# Design review: a minibinder for an Amycolatopsis PPOX class probable F420-dependent enzyme

Target sequence: MPELTAECRSMIEGRNFAYLGTIRSDGSAAVTPVWVDLIDDHVVVNGAAGRAWTKHLLADPRVTVCVTSLLNPYQCVTINGRVVAHESDDNAEHFAKLVTKYRGGRSLSKLLPDGQQRVIFKIAVDRFGYRTEDPPEETRDLVSASRK

Starting binder: HHHRRRRIKRQLERLLARTRATVAALVAQSNGDDDDDDINSLIGMQLVVLEVVIELAAPVSPELKEEAENTIDEIEEKKGLYFQ

Co-folded model of the target and the binder:
């Protein structure tokens, strides 16, 4: 399995959106924006049980992940992967980590309905690519400011 | 540095305005059988953009920071949970 480069790790670890490609029961593709984490070079995603995309991954481990910079759409990591493990997030411990990463000081209780079951998916990276171009003028100074 | 600070402030103003408009359109589309996971996910993305606006506005415009904070509060009050 390939080892992720530092740039790819930084993109996945950062507050960026992942676009998750999953396979429906009829073989067609679905794409869903999700929050993303990186743990021991596995791409990790977390979703409520019963979402279409979580059910897709339970039925078919094939997955594509595209992580784009929030402020620069021309900077992205593409990943072809497979789900190698899934487990319940029983105490919402991993979801709380994601809430901190993406929403900072927002209360977990506002983001987690009572009784919602969450599932963690660990995705092994089979192949990856990285591409970057200058950010668009409309956000260029914001990109520079965000690196500080 | 005055020019850079003004450019950042202007870019944040445009981003905040675009984000507010996008959320308003998404909320309007969620009426009826609209507990749509896709719409809620898109609103959730906009809330993250607002967190970035807050962070970047803090050193350049306390007014923009507060406006973004108030926008998040308004959205969460109306809709509750926007998340996958």
């Amino acid at each position: 399995m390939p080892e992720l480069t530092a740039e790819c790790r930084s993109m996945i670890e950062g507050r960026n959106f992942a676009y998750l490609g999953t396979i429906r029961s009829d073989g067609s593709a679905a794409v869903t924006p999700v929050w993303v984490d990186l743990i021991d070079d596995h791409v990790v995603v977390n979703g409520a049980a019963g979402r279409a995309w979580t059910k897709h991954l339970l039925a078919d481990p094939r997955v594509t992940v595209c992580v784009t910079s929030l402020l620069n759409p021309y900077q992205c990591v593409t990943i072809n992967g497979r789900v190698v493990a899934h487990e319940s997030d029983d105490n919402a411990e991993h979801f709380a980590k994601l809430v901190t990463k993406y929403r900072g000081g927002r209360s977990l209780s506002k983001l987690l309905p009572d009784g919602q079951q969450r599932v963690i998916f660990k995705i092994a990276v089979d192949r990856f690519g990285y591409r970057t171009e200058d950010p668009p003028e409309e956000t260029r100074d914001l990109v520079s400011a965000s690196r500080k | 540095h005055h020019h850079r600070r003004r450019r950042i402030k202007r870019q944040l103003e445009r981003l905040l305005a675009r984000t507010r408009a996008t959320v308003a359109a998404l909320v309007a589309q969620s009426n009826g059988d609209d507990d749509d996971d896709d719409i809620n996910s898109l609103i959730g993305m906009q809330l993250v953009v607002l967190e970035v606006v807050i962070e970047l506005a803090a050193p350049v415009s306390p007014e923009l920071k507060e406006e973004a904070e108030n926008t998040i509060d308004e959205i969460e009050e109306k809709k509750g949970l926007y998340f996958q």

All structures and binding outcomes here were predicted by computation, and none was measured.

## Leu48, Leu55 and Asn73

Leucine in place of both Val48 and Glu55, with asparagine in place of Asp73, greatly reduced predicted target engagement. Leu48 traded the target's Trp35 for its Leu70, and salt bridges to target Arg15 and Arg106 disappeared. Added bulk or lost charge may have been responsible. The start remained the best design so far, the parent and comparator of each mutant until bettered.

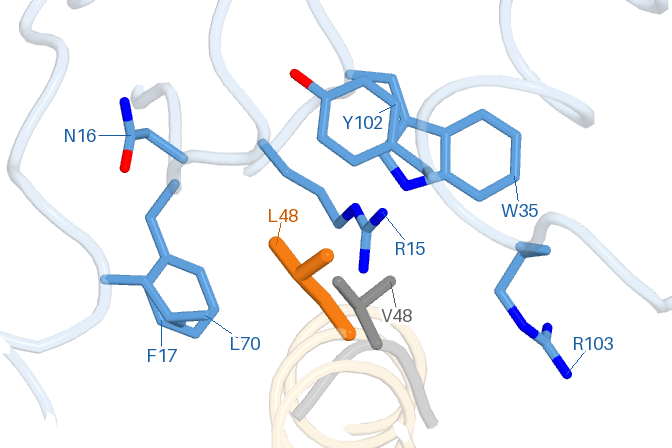
Leucine (orange) in place of Val48 (gray), with target Arg15, Phe17, Trp35 and Tyr102 (blue). The close-ups each come from a single predicted structure, whose polar contacts are dashed; the text follows the consensus of the predictions, so the two can differ.

## Ala69 and Asn73

Computed binding was essentially unaltered with alanine in place of Glu69 and asparagine in place of Asp73, and neither was kept. Position 69 had no lasting contact either way, and Asp73's lost salt bridge to target Arg106 appeared dispensable.

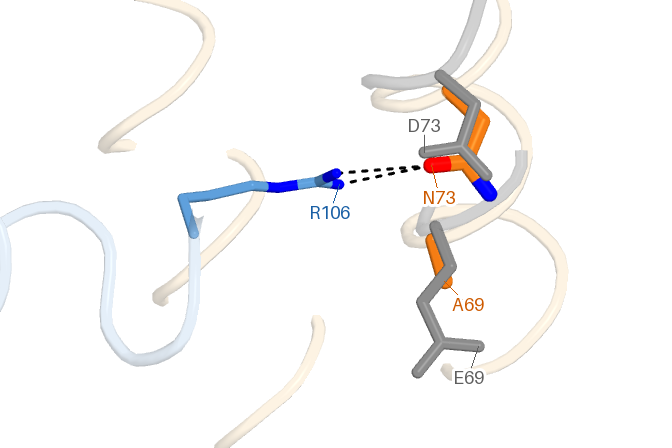
Ala69 and Asn73 changes, with target Arg106.

## Tyr4, Ile12 and Pro55

Tyrosine in place of Arg4, isoleucine in place of Leu12 and proline in place of Glu55 were predicted to underperform the best design so far. Tyr4 and Ile12 touched target Asp141 and Leu142 respectively, but proline forfeited the salt bridge to target Arg15 and may have strained the second helix.

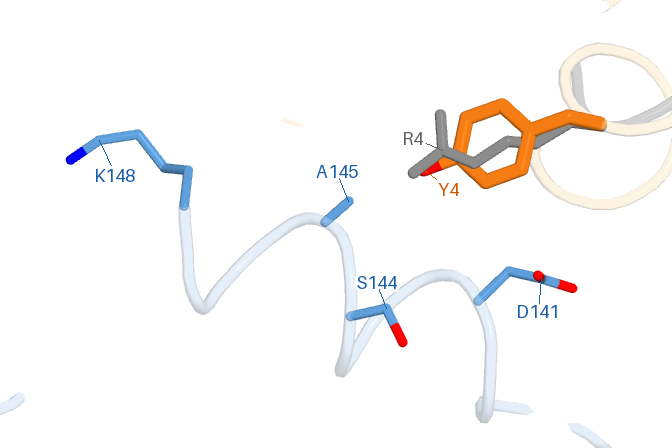
Tyrosine in place of Arg4, with target Asp141, Ser144 and Ala145.

## Pro12, Tyr56 and Leu80

With proline in place of Leu12, tyrosine in place of Leu56 and leucine in place of Gly80, predicted binding fell sharply. Tyr56 added hydrogen bonds to target Leu142 and Ser146, while position 80 stayed unengaged. Proline within the first helix plausibly outweighed any gain.

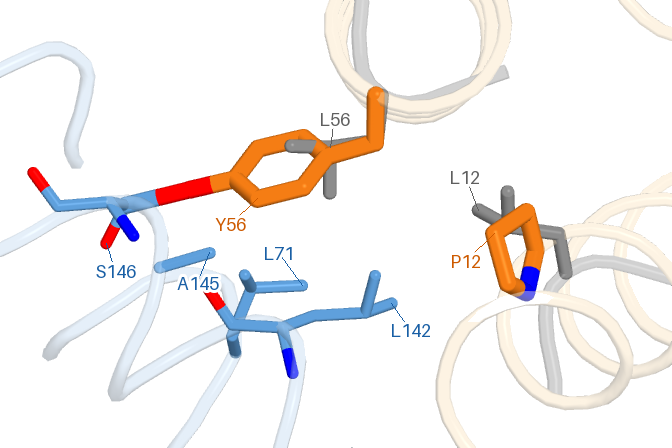
Tyr56 and Pro12 changes, with target Leu142, Ala145 and Ser146.

## Thr37 and Val51

Threonine in place of Asp37 and valine in place of Glu51 reduced modelled engagement. Both positions lost salt bridges, the first to target Arg51, the second to target Arg103 and Arg106. The binder shifted, suggesting that these acids helped position it.

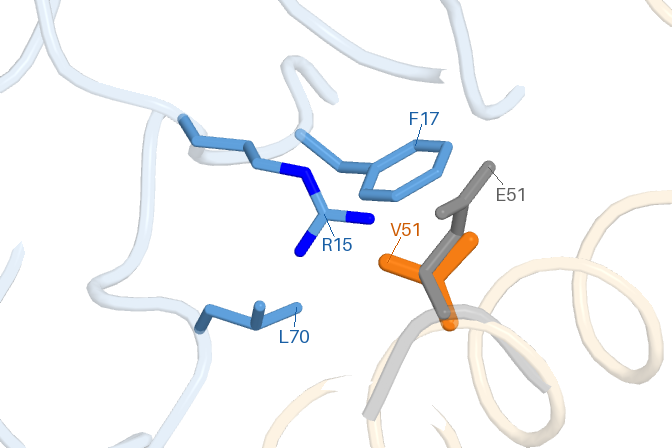
Valine in place of Glu51, with target Arg15, Phe17 and Leu70, the old binder overlaid on the new pose.

## Val8 and Asn51

Weaker binding was computed for valine in place of Ile8 and asparagine in place of Glu51. Val8 retained target Asp141 and added its Leu142. Asn51 still lay against target Arg103 but formed no salt bridges, making lost charge the likelier cause.

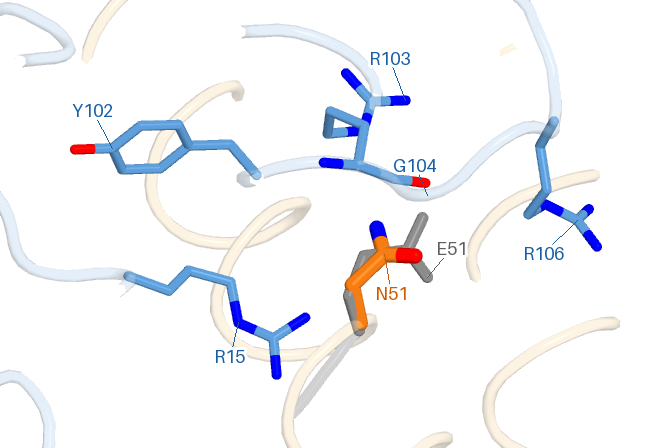
Asparagine in place of Glu51, with target Arg103 and Arg106.

## Lys7 and Phe12

Lysine in place of Arg7 and phenylalanine in place of Leu12 fell far behind in the predictions. The salt bridge to target Asp141 vanished. Phe12 still met target Leu142, but the binder's Leu56 lost that residue and target Ala145, perhaps crowded out by the ring.

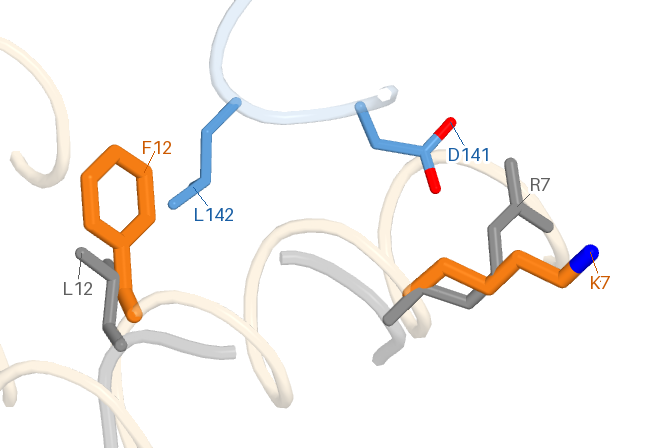
Lys7 and Phe12 changes, with target Asp141 and Leu142.

## Ile60 and Arg72

With isoleucine in place of Val60 and arginine in place of Ile72, predicted binding stayed about level, and neither was kept. Position 60 remained unengaged. Arg72 brought positive charge near target Arg103 and Arg106, and the binder's Glu51 lost its bridge to the latter, at surprisingly little cost.

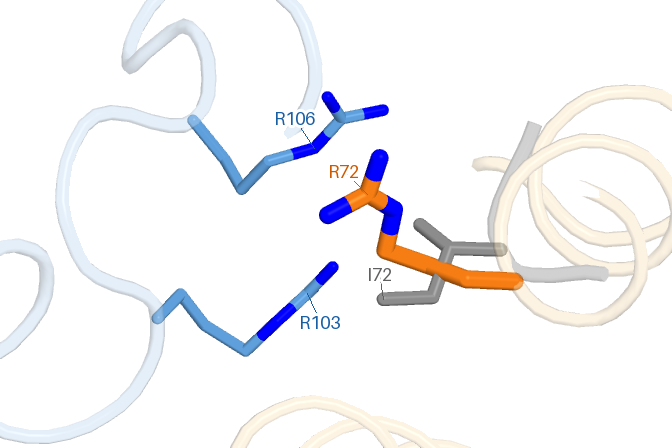
Arginine in place of Ile72, with target Arg103 and Arg106.

## Asp51, Asn56 and Ile81

Aspartate in place of Glu51, asparagine in place of Leu56 and isoleucine in place of Leu81 lowered predicted engagement. The shorter acid reached target Arg103 but not Arg106, and Asn56 lost target Ala145 and Ser146. Either loss could have mattered, while position 81 remained peripheral.

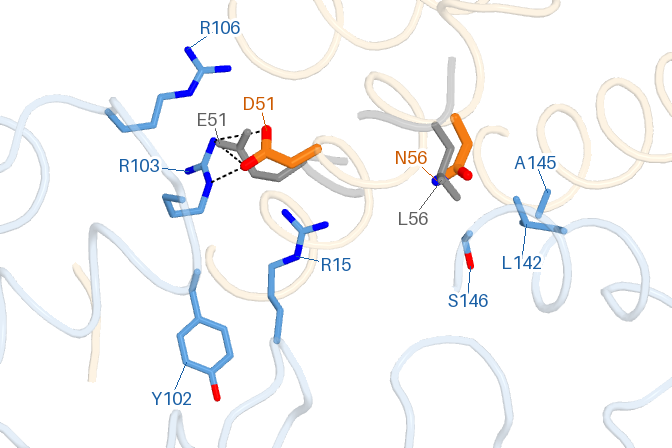
Asp51 and Asn56 changes, with target Arg103, Arg106, Leu142 and Ala145.

## Leu4, Trp48 and Gln69

Much weaker binding was computed for leucine in place of Arg4, tryptophan in place of Val48 and glutamine in place of Glu69. Trp48 reached target Asn16 and Leu70 but left Trp35, while the binder's Ser41, Val52 and Asp73 lost contacts. The large ring may have unseated the second helix.

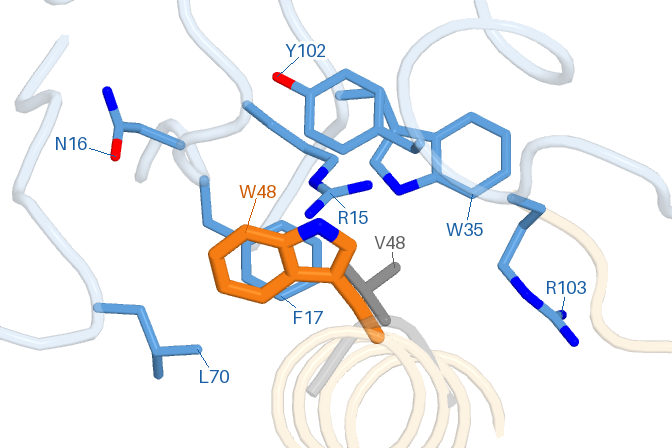
Tryptophan in place of Val48, with target Arg15, Asn16, Phe17 and Tyr102.

## Ile56 and Glu72

Isoleucine in place of Leu56 and glutamate in place of Ile72 were predicted to underperform severely. The original residues had rested against target Leu142 and Arg106 respectively. The mutant could not be placed reliably, so contacts offered no explanation.

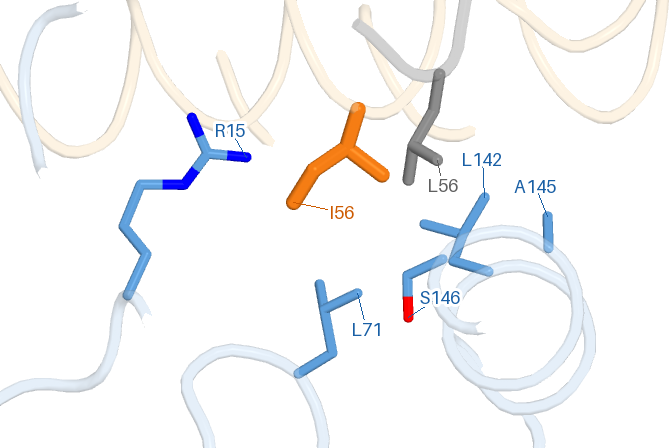
Isoleucine in place of Leu56, overlaid on the earlier pose, with target Leu142, Ala145 and Ser146.

## Lys11, Met48 and Tyr72

With lysine in place of Gln11, methionine in place of Val48 and tyrosine in place of Ile72, predicted binding dropped steeply. Gln11's hydrogen bonds to target Asp141 and Leu142 disappeared, along with neighboring packing, possibly releasing an anchor. In the shifted binder, Met48 met target Phe17 and Pro33, and Tyr72 met target Arg103.

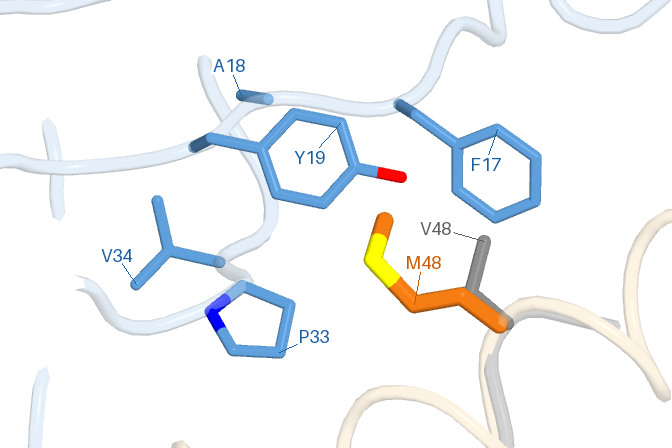
Methionine in place of Val48, with target Phe17 and Pro33, the old binder overlaid on the new pose.

## Tyr47 and Tyr83

Tyrosine in place of both Leu47 and Phe83 reduced modelled engagement. Tyr47 preserved contact with target Arg103, whereas Tyr83 lost packing against target Trp35 and a backbone hydrogen bond to target Arg51. The added hydroxyl may have suited that site poorly.

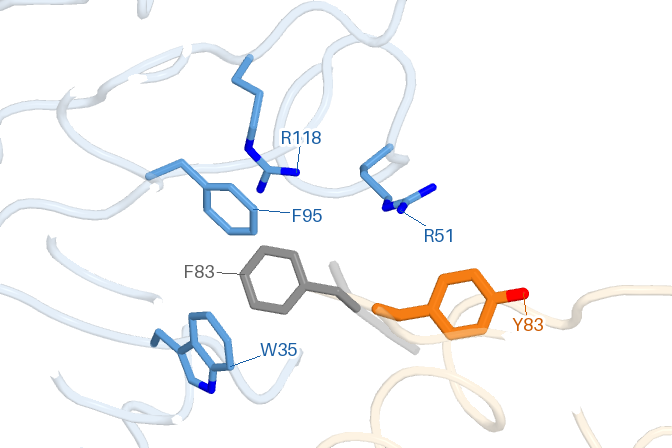
Tyrosine in place of Phe83, with target Trp35, Arg51 and Phe95.

## Ala41 and Gln45

Tighter binding was computed for alanine in place of Ser41 and glutamine in place of Met45, and both were carried forward. Ala41 exchanged a hydrogen bond to the backbone of target Pro33 for nonpolar contact. Gln45 stayed against target Phe17 and Tyr19, and its amide added a hydrogen bond to the tyrosine. The binder's Val49 also gained target Leu70. Neither change was tested alone.

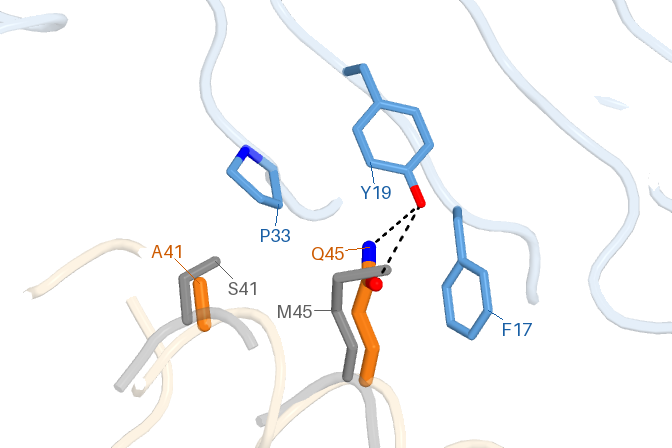
Ala41 and Gln45 changes, with target Phe17, Tyr19 and Pro33.

## Met15, Tyr45 and Glu82

Methionine in place of Leu15, tyrosine in place of Gln45 and glutamate in place of Tyr82 were predicted to trail the best design so far. All three gained contacts, including a salt bridge from Glu82 to target Arg51. However, Tyr45 hydrogen-bonded to the target's backbone instead of its Tyr19, possibly a poor exchange.

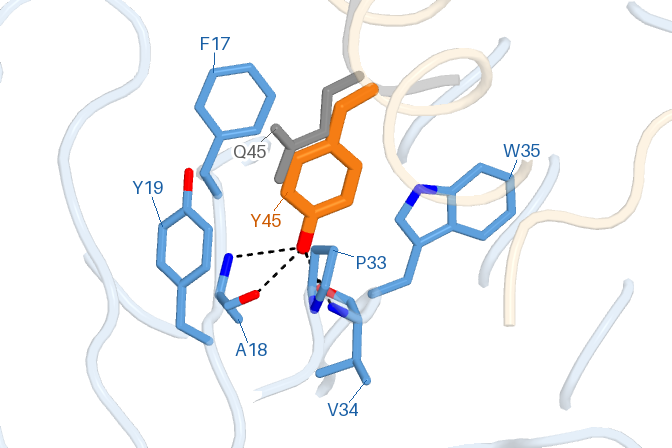
Tyrosine in place of Gln45, with target Ala18, Tyr19 and Val34.

## Leu45 and Leu83

With leucine in place of both Gln45 and Phe83, predicted binding went down. Leu45 kept target Phe17 but lost Tyr19, and Leu83 no longer reached target Trp35. The missing amide, the missing ring or both could explain this.

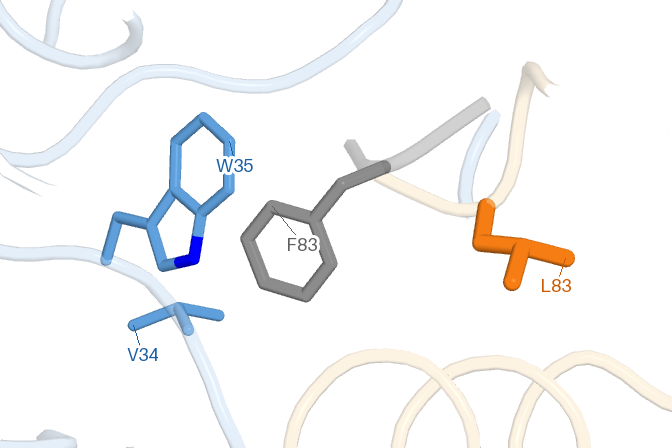
Leucine in place of Phe83, with target Val34 and Trp35.

## Asp55, Ile81 and Pro84

Aspartate in place of Glu55, isoleucine in place of Leu81 and proline in place of Gln84 improved predicted engagement, and all were carried forward. Asp55 preserved the salt bridge to target Arg15, and Ile81 settled against target Lys110. Pro84 added packing against target Trp35 while retaining a backbone hydrogen bond to target Arg118. Nearby, Glu76 paired with target Lys110 and Phe83 reached target Val99. A better-seated tail was a plausible cause, though no change was isolated.

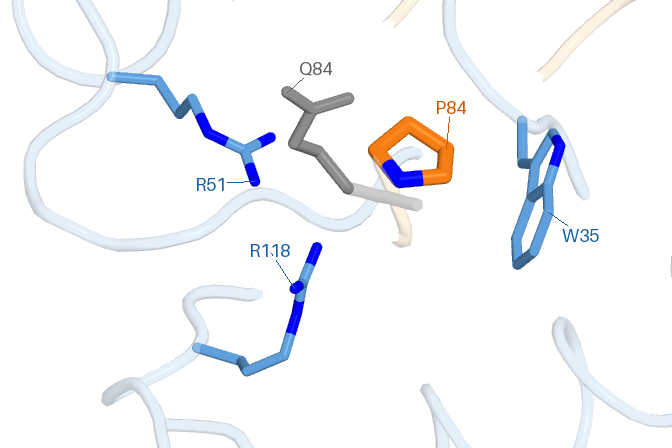
Proline in place of Gln84, with target Trp35, Arg51 and Arg118.

## Glu37 and Thr49

Computed binding was about the same with glutamate in place of Asp37 and threonine in place of Val49, and neither was kept. The longer acid still paired with target Arg51, and Thr49's looser contact with target Leu70 seemed to matter little.

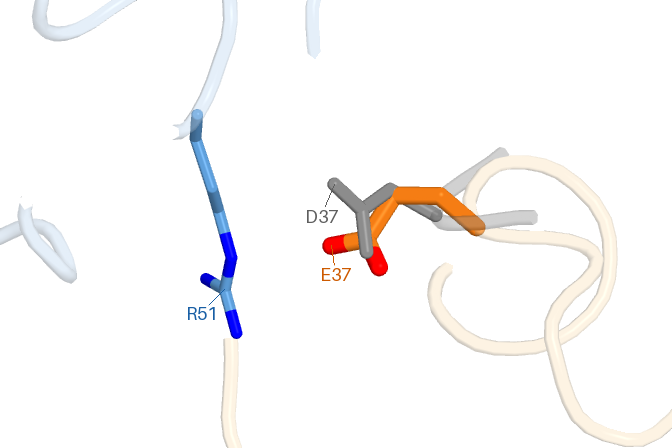
Glutamate in place of Asp37, with target Arg51.

## Leu48, Leu73 and Leu84

Leucine in place of Val48, Asp73 and Pro84 was predicted to underperform by a wide margin. Leu48 added target Phe17 and Leu70, Leu84 added target Val34, and position 73 stayed unengaged. However, Glu76 and Phe83 lost target Lys110, and Phe83 also lost target Val99, suggesting crowding at position 48 or a loosened tail.

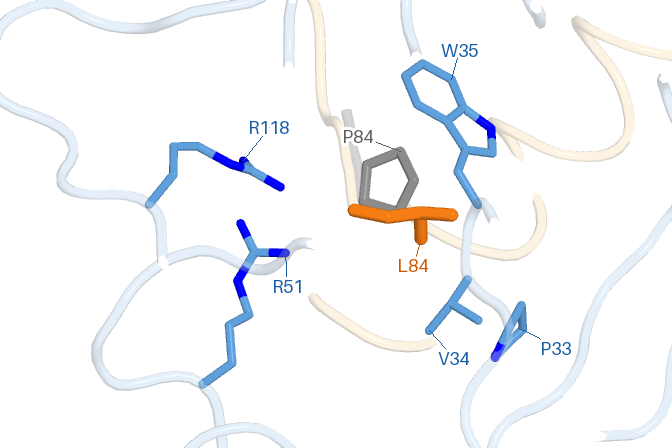
Leucine in place of Pro84, with target Val34, Trp35 and Arg118.

## The final design and the target's preferences

The best design overall in the predictions carried Ala41, Gln45, Asp55, Ile81 and Pro84: HHHRRRRIKRQLERLLARTRATVAALVAQSNGDDDDDDINALIGQQLVVLEVVIDLAAPVSPELKEEAENTIDEIEEKKGIYFP

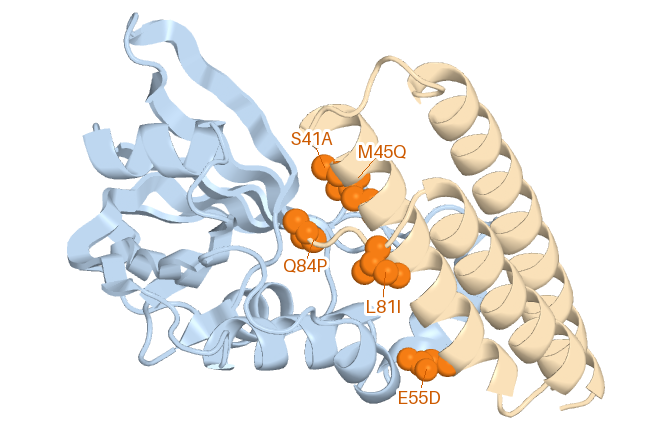
The final complex, with the target pale blue, the binder pale orange and changed side chains as orange spheres.

The predictions favored acids facing the target's arginines: either acid at binder position 37 for Arg51, glutamate at 51 for Arg103 and Arg106, and an acid at 55 for Arg15. Around target Asp141 and Leu142, they favored keeping the binder's Arg7 and Gln11 for polar bonds and Leu12 and Leu56 for packing.

Along the second helix, the preferred combination was small Ala41, hydrogen-bonding Gln45 and compact Val48. In the tail, it was nonpolar Ile81, Phe83 and Pro84 against target Lys110 and Trp35.

The predictions disfavored enlarging position 48, neutralizing 51 or 55, replacing Phe83 and putting proline inside helices, although each was tried only alongside other changes. Extra contacts alone did not ensure better predicted binding.